Designing an antibody Fv against a Burkholderia response regulator

The site on this Burkholderia response regulator transcription factor posed a problem of mixed chemistry. Its helices and loops placed leucines and an isoleucine among acidic side chains and neighboring arginines. Covering nonpolar groups generally helps binding, but burying a charge is costly unless a polar partner replaces the displaced water.

Target sequence, possibly a single domain of the protein: MCPTQLVLIVDDDPSVRSSLRSLVRSIGCEARTFESGDSLLLSEAGENAPADCVICDINMPGISGIELQAALCRRGVTIAFIFLSAYLTERVRDAALAGGALCVLEKPADPDLLCRWLAIALERSRSGSTAA

Starting Fv: VH: EVQLVESGGGLVQPGGSLRLSCAASGFTISSFDMTWVRQAPGKGLEWIGYIDSKSGSTYYASWAKSRSTISRDTSKNTVYLQMGSLRAEDMAVYYCARLVYFLSWVMAAWGQGTTVTVSS VL: AIRMTQSPSSFSASTGDRVTITCQASESIDKYLSWYQQKPGKAPKLLIYYASYLLSGVPSRFSGSGSGTDFTLTISSLQPEDFATYYCAQSTDGPTIKFVFGGGTKVEIK

This is the structural model for those sequences.
Amino acid sequence: MCPTQLVLIVDDDPSVRSSLRSLVRSIGCEARTFESGDSLLLSEAGENAPADCVICDINMPGISGIELQAALCRRGVTIAFIFLSAYLTERVRDAALAGGALCVLEKPADPDLLCRWLAIALERSRSGSTAA
Amino acid sequence: EVQLVESGGGLVQPGGSLRLSCAASGFTISSFDMTWVRQAPGKGLEWIGYIDSKSGSTYYASWAKSRSTISRDTSKNTVYLQMGSLRAEDMAVYYCARLVYFLSWVMAAWGQGTTVTVSS
Amino acid sequence: AIRMTQSPSSFSASTGDRVTITCQASESIDKYLSWYQQKPGKAPKLLIYYASYLLSGVPSRFSGSGSGTDFTLTISSLQPEDFATYYCAQSTDGPTIKFVFGGGTKVEIK
């Protein structure tokens, strides 16, 4: 039995959270959803049950997705980030990638494209896990 | 659900010592830095110090450093505060809190406190 | 060492009032400031971090502003559950964590 991989989903829109949860589960992964960056930071996500990927909205009330990634890094948690943005600009993309994001996709994300990036993130996490 | 429960308060004599416990549930203390804060009757909040979740290293406010020891037992998911040479001004409610980094360090979850009374 | 001065120390207000509480640091603390609410007999709870960011679940009538040395907490329309003592606290980015609290501001019902 292969270990089930975990994807964290952070978006303030409940319909987006539900759609992404369904997508992640359709490829055989466990999904946990968070309505905000600070709700994720208050949890043990990535510490207690290592997460393999984060799908995260950049623009959220409170802490932004880019700030969330930086805060997790400060905590010593290194997880691949796939960002979603309704207002994608060159400046936003550059900031996210400079912070170490895997990619930035415009909302609404094409499900096939998102699944391709998820596969990349999950493979990198499996390789990192087995390399240790 | 995250919960912090302090215990070990009560009546102590001047010159005596205290040993307080903070039992955590809903998370492991190896994942989050933990801190102690006190509040004298009718007074404000006063930070005491913290313990680093990864290393177990401790750091204290200047006034507390010579008389205070913060420690933990990860197997019991419990943080401790020991303080000696107690005086009347040490009479307070003692809180433990979980530290989280939100662009800066904050005290995100608090226990309800345990009361230490110093007789005089 | 940094001192945090809150004003006023207390004041009376009515439900629906706009409330402003100030906090002044003795030297620049950038945006490393948080606001806590404490009701009698209860532990404090975090409201605002990094000067202006509202913790999820905190009502939108709360807002924070400022940077450097001068900071404010505003309650746009005071509700019955908002009568409490409010504390500012200097916080840090690290690597060593420190906190310095202001003296508190008690908001009392008129």

Numbering ran sequentially along each chain rather than by an antibody scheme. Binder residues are marked VH or VL, and unmarked residues belong to the target. All structures and binding effects described here were computed, not measured. Each candidate was built on and compared with the reference, meaning the best design up to that point.

Candidate 1. VH F27H altered a CDR-H1 ring that lay against Glu44, and VL G94Y enlarged a CDR-L3 glycine that grazed Arg74. The predicted verdict was weaker binding. No reliable pose emerged, so new contacts could not be assigned and neither mutation could be singled out.

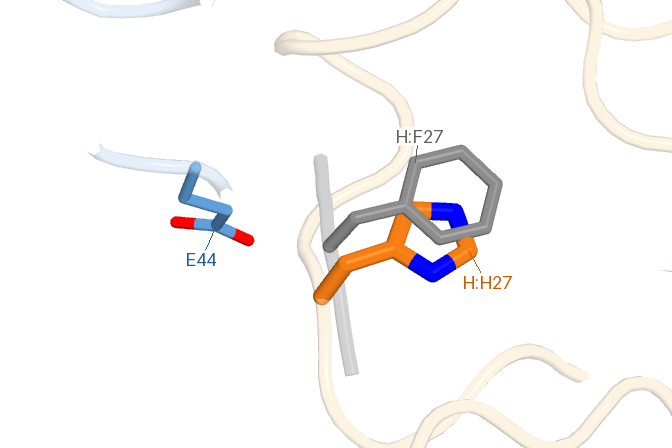
VH F27H is shown beside Glu44, with the old side chain gray, the new one orange and the target's residues blue. Dashes in these pictures mark polar contacts in a single prediction; a bond that most other predictions lack is treated as absent in the text.

Candidate 2. VL Y53R replaced a CDR-L2 tyrosine that covered Gly62, Ile63 and Glu67 and hydrogen-bonded to the last. VL K98Y changed a residue without a persistent target contact. When the pair was modeled, the complex was destabilized, and its geometry was uncertain. Arginine might complement Glu67 in charge yet substitute poorly for a ring, although its effect was not isolated.

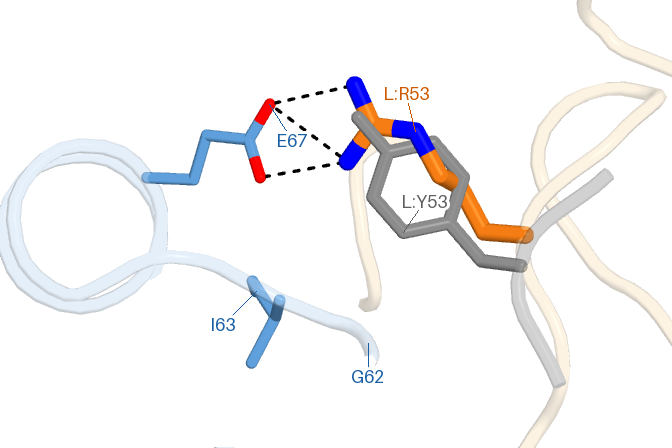
VL Y53R is shown with Gly62, Ile63 and Glu67.

Candidate 3. VH F32L removed a ring resting on Ser43, Glu44 and Arg75, while VH K54Y replaced the CDR-H2 lysine salt-bridged to Glu47. Against the reference, this candidate lost heavily on predicted affinity. It could not be placed confidently, but giving up aromatic packing and a charge pair together was a plausible cause.

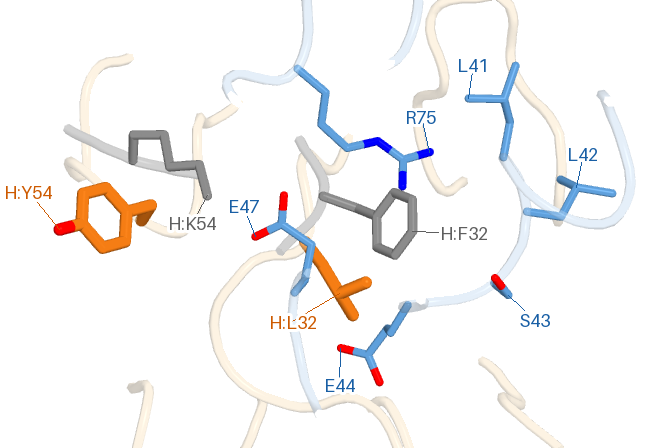
VH F32L and VH K54Y are overlaid on the earlier pose near Ser43, Glu44, Glu47 and Arg75.

Candidate 4. VH S31L replaced a serine hydrogen-bonded to Glu44, and VH F102Y added a hydroxyl to a CDR-H3 ring contacting Asp38, Leu41 and Leu42. The computed effect was strongly destabilizing, with no dependable pose. Either removing a polar partner from the glutamate or bringing a polar group toward the leucines could have been responsible.

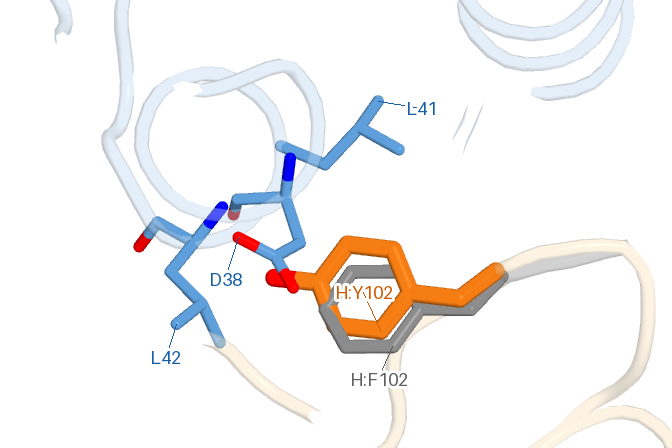
VH F102Y is overlaid on the earlier pose beside Asp38, Leu41 and Leu42.

Candidate 5. VH D33S changed a residue with no lasting target contact, and VH Y101L replaced a CDR-H3 ring lying on Ala71 and Arg74. When these were modeled, the complex was stabilized, and both entered the reference. VH Ser33 still made no consistent contact. VH Leu101 packed against Arg74 and Arg75 and formed a backbone hydrogen bond to Arg75, while VH Val100 lost contact with Leu41. The smaller side chain may have seated the loop better, though removing a negative charge near an acidic surface could also have helped.

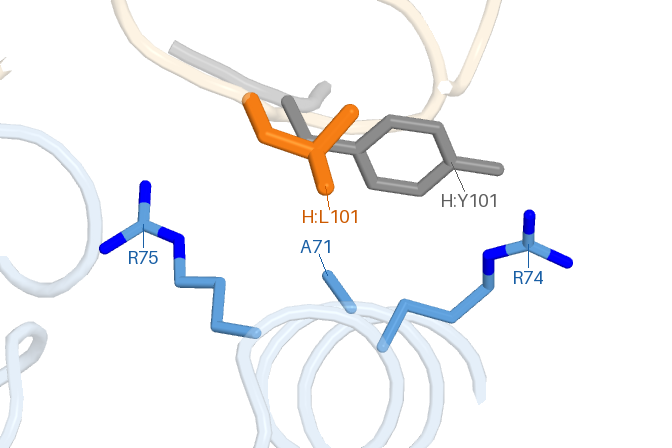
VH Y101L is shown with Ala71, Arg74 and Arg75.

Candidate 6. VL T92N changed a CDR-L3 threonine that did not consistently touch the target. Predicted affinity fell far below that of the reference, and the pose was unresolved. Direct contacts did not explain this; the threonine may have supported the loop's shape.

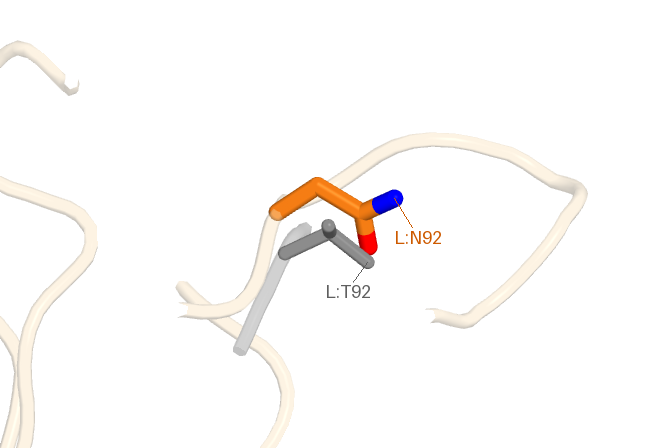
VL T92N is shown with no target residue close enough to draw.

Candidate 7. VH T28V and VH S31D replaced CDR-H1 residues that both hydrogen-bonded to Glu44. The prediction was much weaker binding. No trustworthy pose was available, but repulsion between the new aspartate and Glu44 was a reasonable suspect, with valine's share unknown.

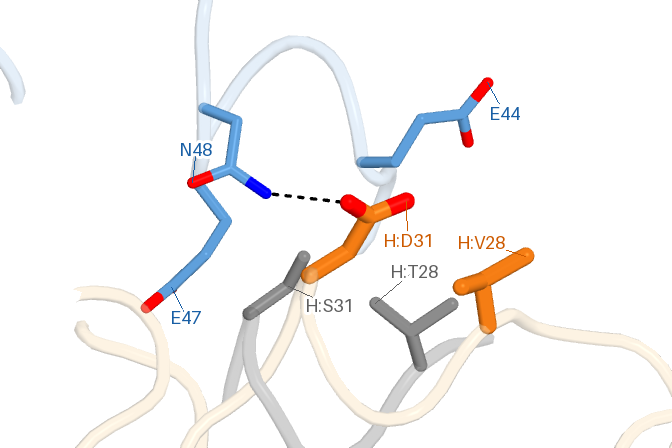
VH T28V and VH S31D are shown with Glu44, Glu47 and Asn48.

Candidate 8. VL L55K put a positive charge where a CDR-L2 leucine leaned on Asp38. When it was modeled, the complex was greatly destabilized and had no well-defined arrangement. The leucine's packing was probably worth more than any attraction between a flexible lysine and the nearby acid.

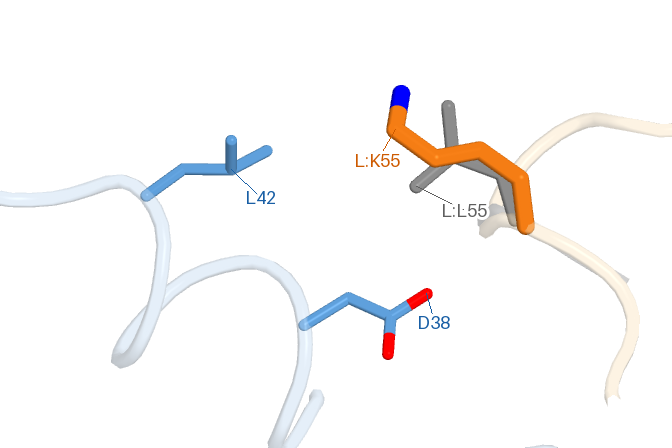
VL L55K is shown with Asp38 and Leu42.

Candidate 9. VH T28S trimmed a threonine that hydrogen-bonded to Glu44 through both backbone and side chain. VL G94N changed a glycine that by then had no regular target contact. This candidate beat the reference on predicted affinity, and both mutations were carried forward. VH Ser28 kept only the backbone bond, and VL Asn94 gained no steady partner, so the contacts did not account for the improvement.

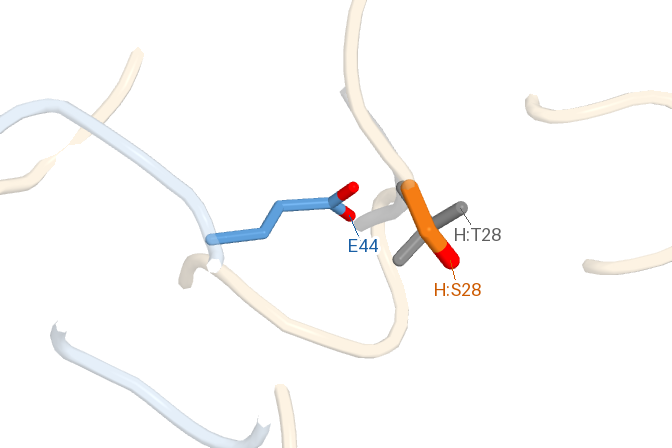
VH T28S is shown beside Glu44.

Candidate 10. VH A108H enlarged a CDR-H3 alanine that only brushed Leu42. The predicted effect on binding was roughly neutral, and the mutation was not kept. The histidine packed against Leu42, but VL Leu55 lost contact with Asp38, so the changes may have offset each other.

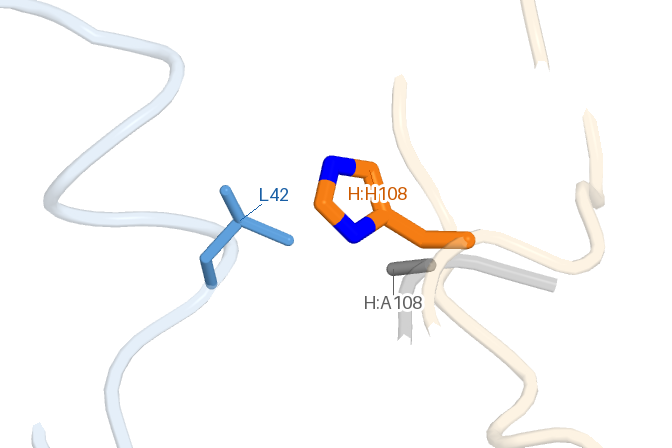
VH A108H is shown beside Leu42.

Candidate 11. VH F32L replaced a ring that by then touched Leu42, Ser43, Glu44 and Glu47. VH L101W enlarged the leucine that contacted Arg74 and bonded through its backbone to Arg75. Modeling the pair gave a much less stable complex with a shifted pose. VH Leu32 met Arg75, VH Trp101 lay on Ala71 and Arg74, and VL Tyr49 gained a hydrogen bond to the Ile63 backbone. Meanwhile, VH Ser28 and VH Ser31 let go of Glu44. That loss probably mattered, but could not be traced to either mutation alone.

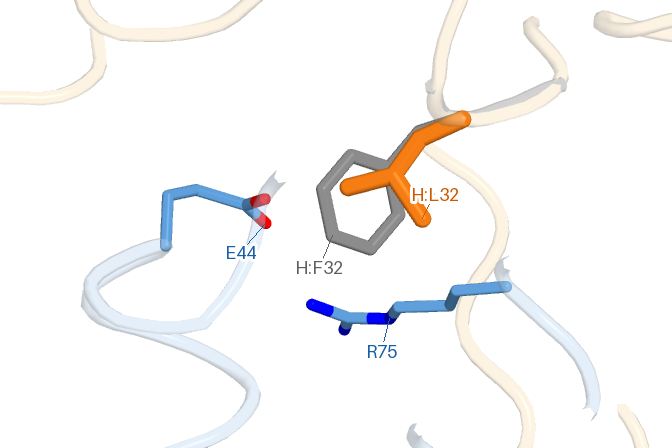
VH F32L is shown with Glu44 and Arg75, with the earlier binder superimposed on the new pose.

Candidate 12. VH F102L replaced the ring then contacting Leu41 and Leu42. The candidate won on predicted affinity and became the reference. The leucine retained both contacts and also reached Asp38, although VL Ser56 gave up a hydrogen bond and packing there. A smaller, branched nonpolar side chain apparently fitted this patch better.

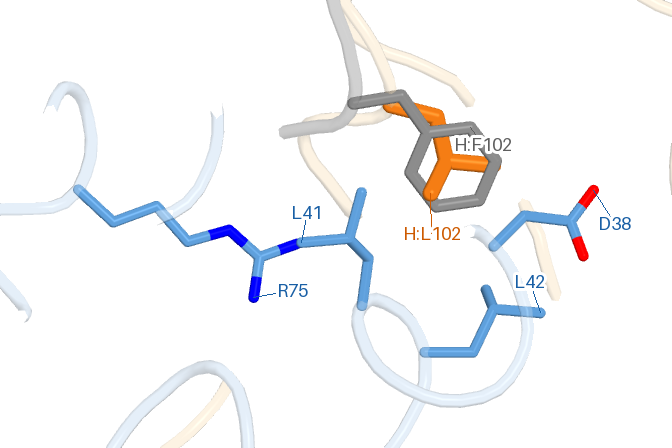
VH F102L is shown with Asp38, Leu41, Leu42 and Arg75.

Candidate 13. VH S31G removed a side chain hydrogen-bonded to Glu44 and Asn48. VL Y49F altered a framework tyrosine that hydrogen-bonded to Asp38 and packed against it and Ile63. The computed verdict was destabilizing. VL Phe49 kept only the packing, VH Gly31 merely grazed Glu47, and VH Phe32 lost Ser43. The missing hydroxyls likely left target carboxylates less well satisfied, though their separate costs were unknown.

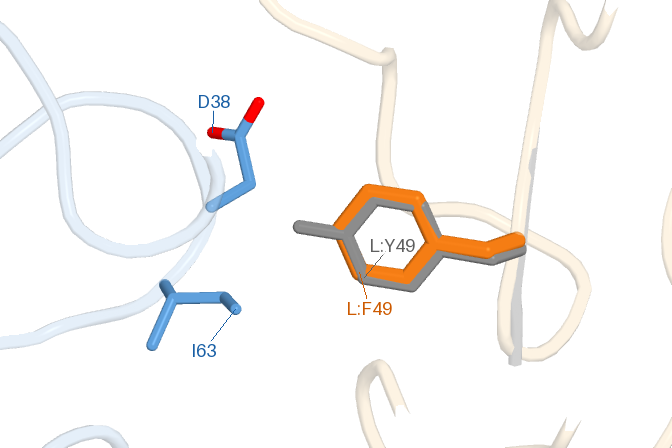
VL Y49F is shown with Asp38 and Ile63.

Candidate 14. VH F27P replaced the ring lying against Glu44. When it was modeled, the complex was destabilized. Proline scarcely reached Glu44, and VH Ser28 and VH Ser31 lost their bonds to it. A new salt bridge from VH Arg98 to Glu47 and a hydrogen bond from VL Ser56 to Ser36 evidently did not compensate. Losing the ring or constraining the backbone may have distorted CDR-H1.

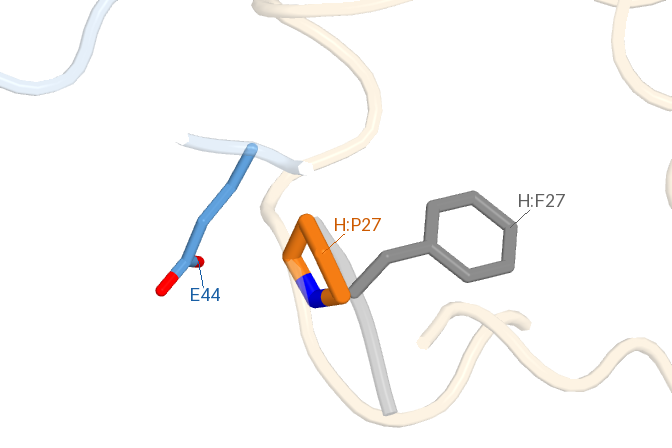
VH F27P is shown beside Glu44.

The best design was candidate 12, carrying VH T28S, D33S, Y101L and F102L together with VL G94N. It was predicted to bind far better than the start, with a confidently modeled interface.

Final sequence: VH: EVQLVESGGGLVQPGGSLRLSCAASGFSISSFSMTWVRQAPGKGLEWIGYIDSKSGSTYYASWAKSRSTISRDTSKNTVYLQMGSLRAEDMAVYYCARLVLLLSWVMAAWGQGTTVTVSS VL: AIRMTQSPSSFSASTGDRVTITCQASESIDKYLSWYQQKPGKAPKLLIYYASYLLSGVPSRFSGSGSGTDFTLTISSLQPEDFATYYCAQSTDNPTIKFVFGGGTKVEIK

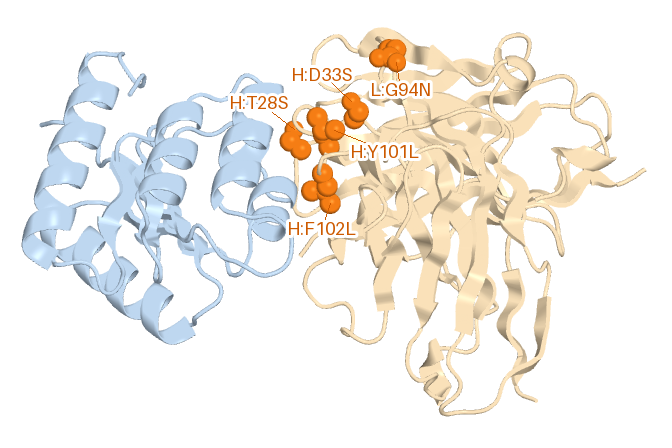
The final complex is shown with the target pale blue, the binder pale orange and the side chains that differ from the start as orange spheres.

The predictions favored a binder that met Glu44 with aromatic packing from VH Phe27 and Phe32 and with hydrogen bonds from the VH Ser28 backbone and the small, neutral VH Ser31. In CDR-H3, they favored leucine over a ring at VH 102, against Leu41 and Leu42, and probably at VH 101, beside Arg74 and Arg75, although that position was only changed in pairs. VH Arg98 and Val100 also engaged Leu42, VH Leu103 covered Ile63, and VL Asp93 paired with Arg74, but these were never varied.

Around Asp38, Ile63 and Glu67, the preferred design used VL Tyr49 and Tyr53, which both packed and hydrogen-bonded, along with nonpolar VL Leu55 and the VL Ser56 backbone. Single mutations argued against lysine at VL 55, proline at VH 27 and asparagine at VL 92. Paired mutations cautioned less directly against replacing VH Ser31, VH Phe32 or those VL tyrosines. Overall, the predictions favored close packing and neutral hydrogen-bond donors over adding positive charge simply because a target acid lay nearby.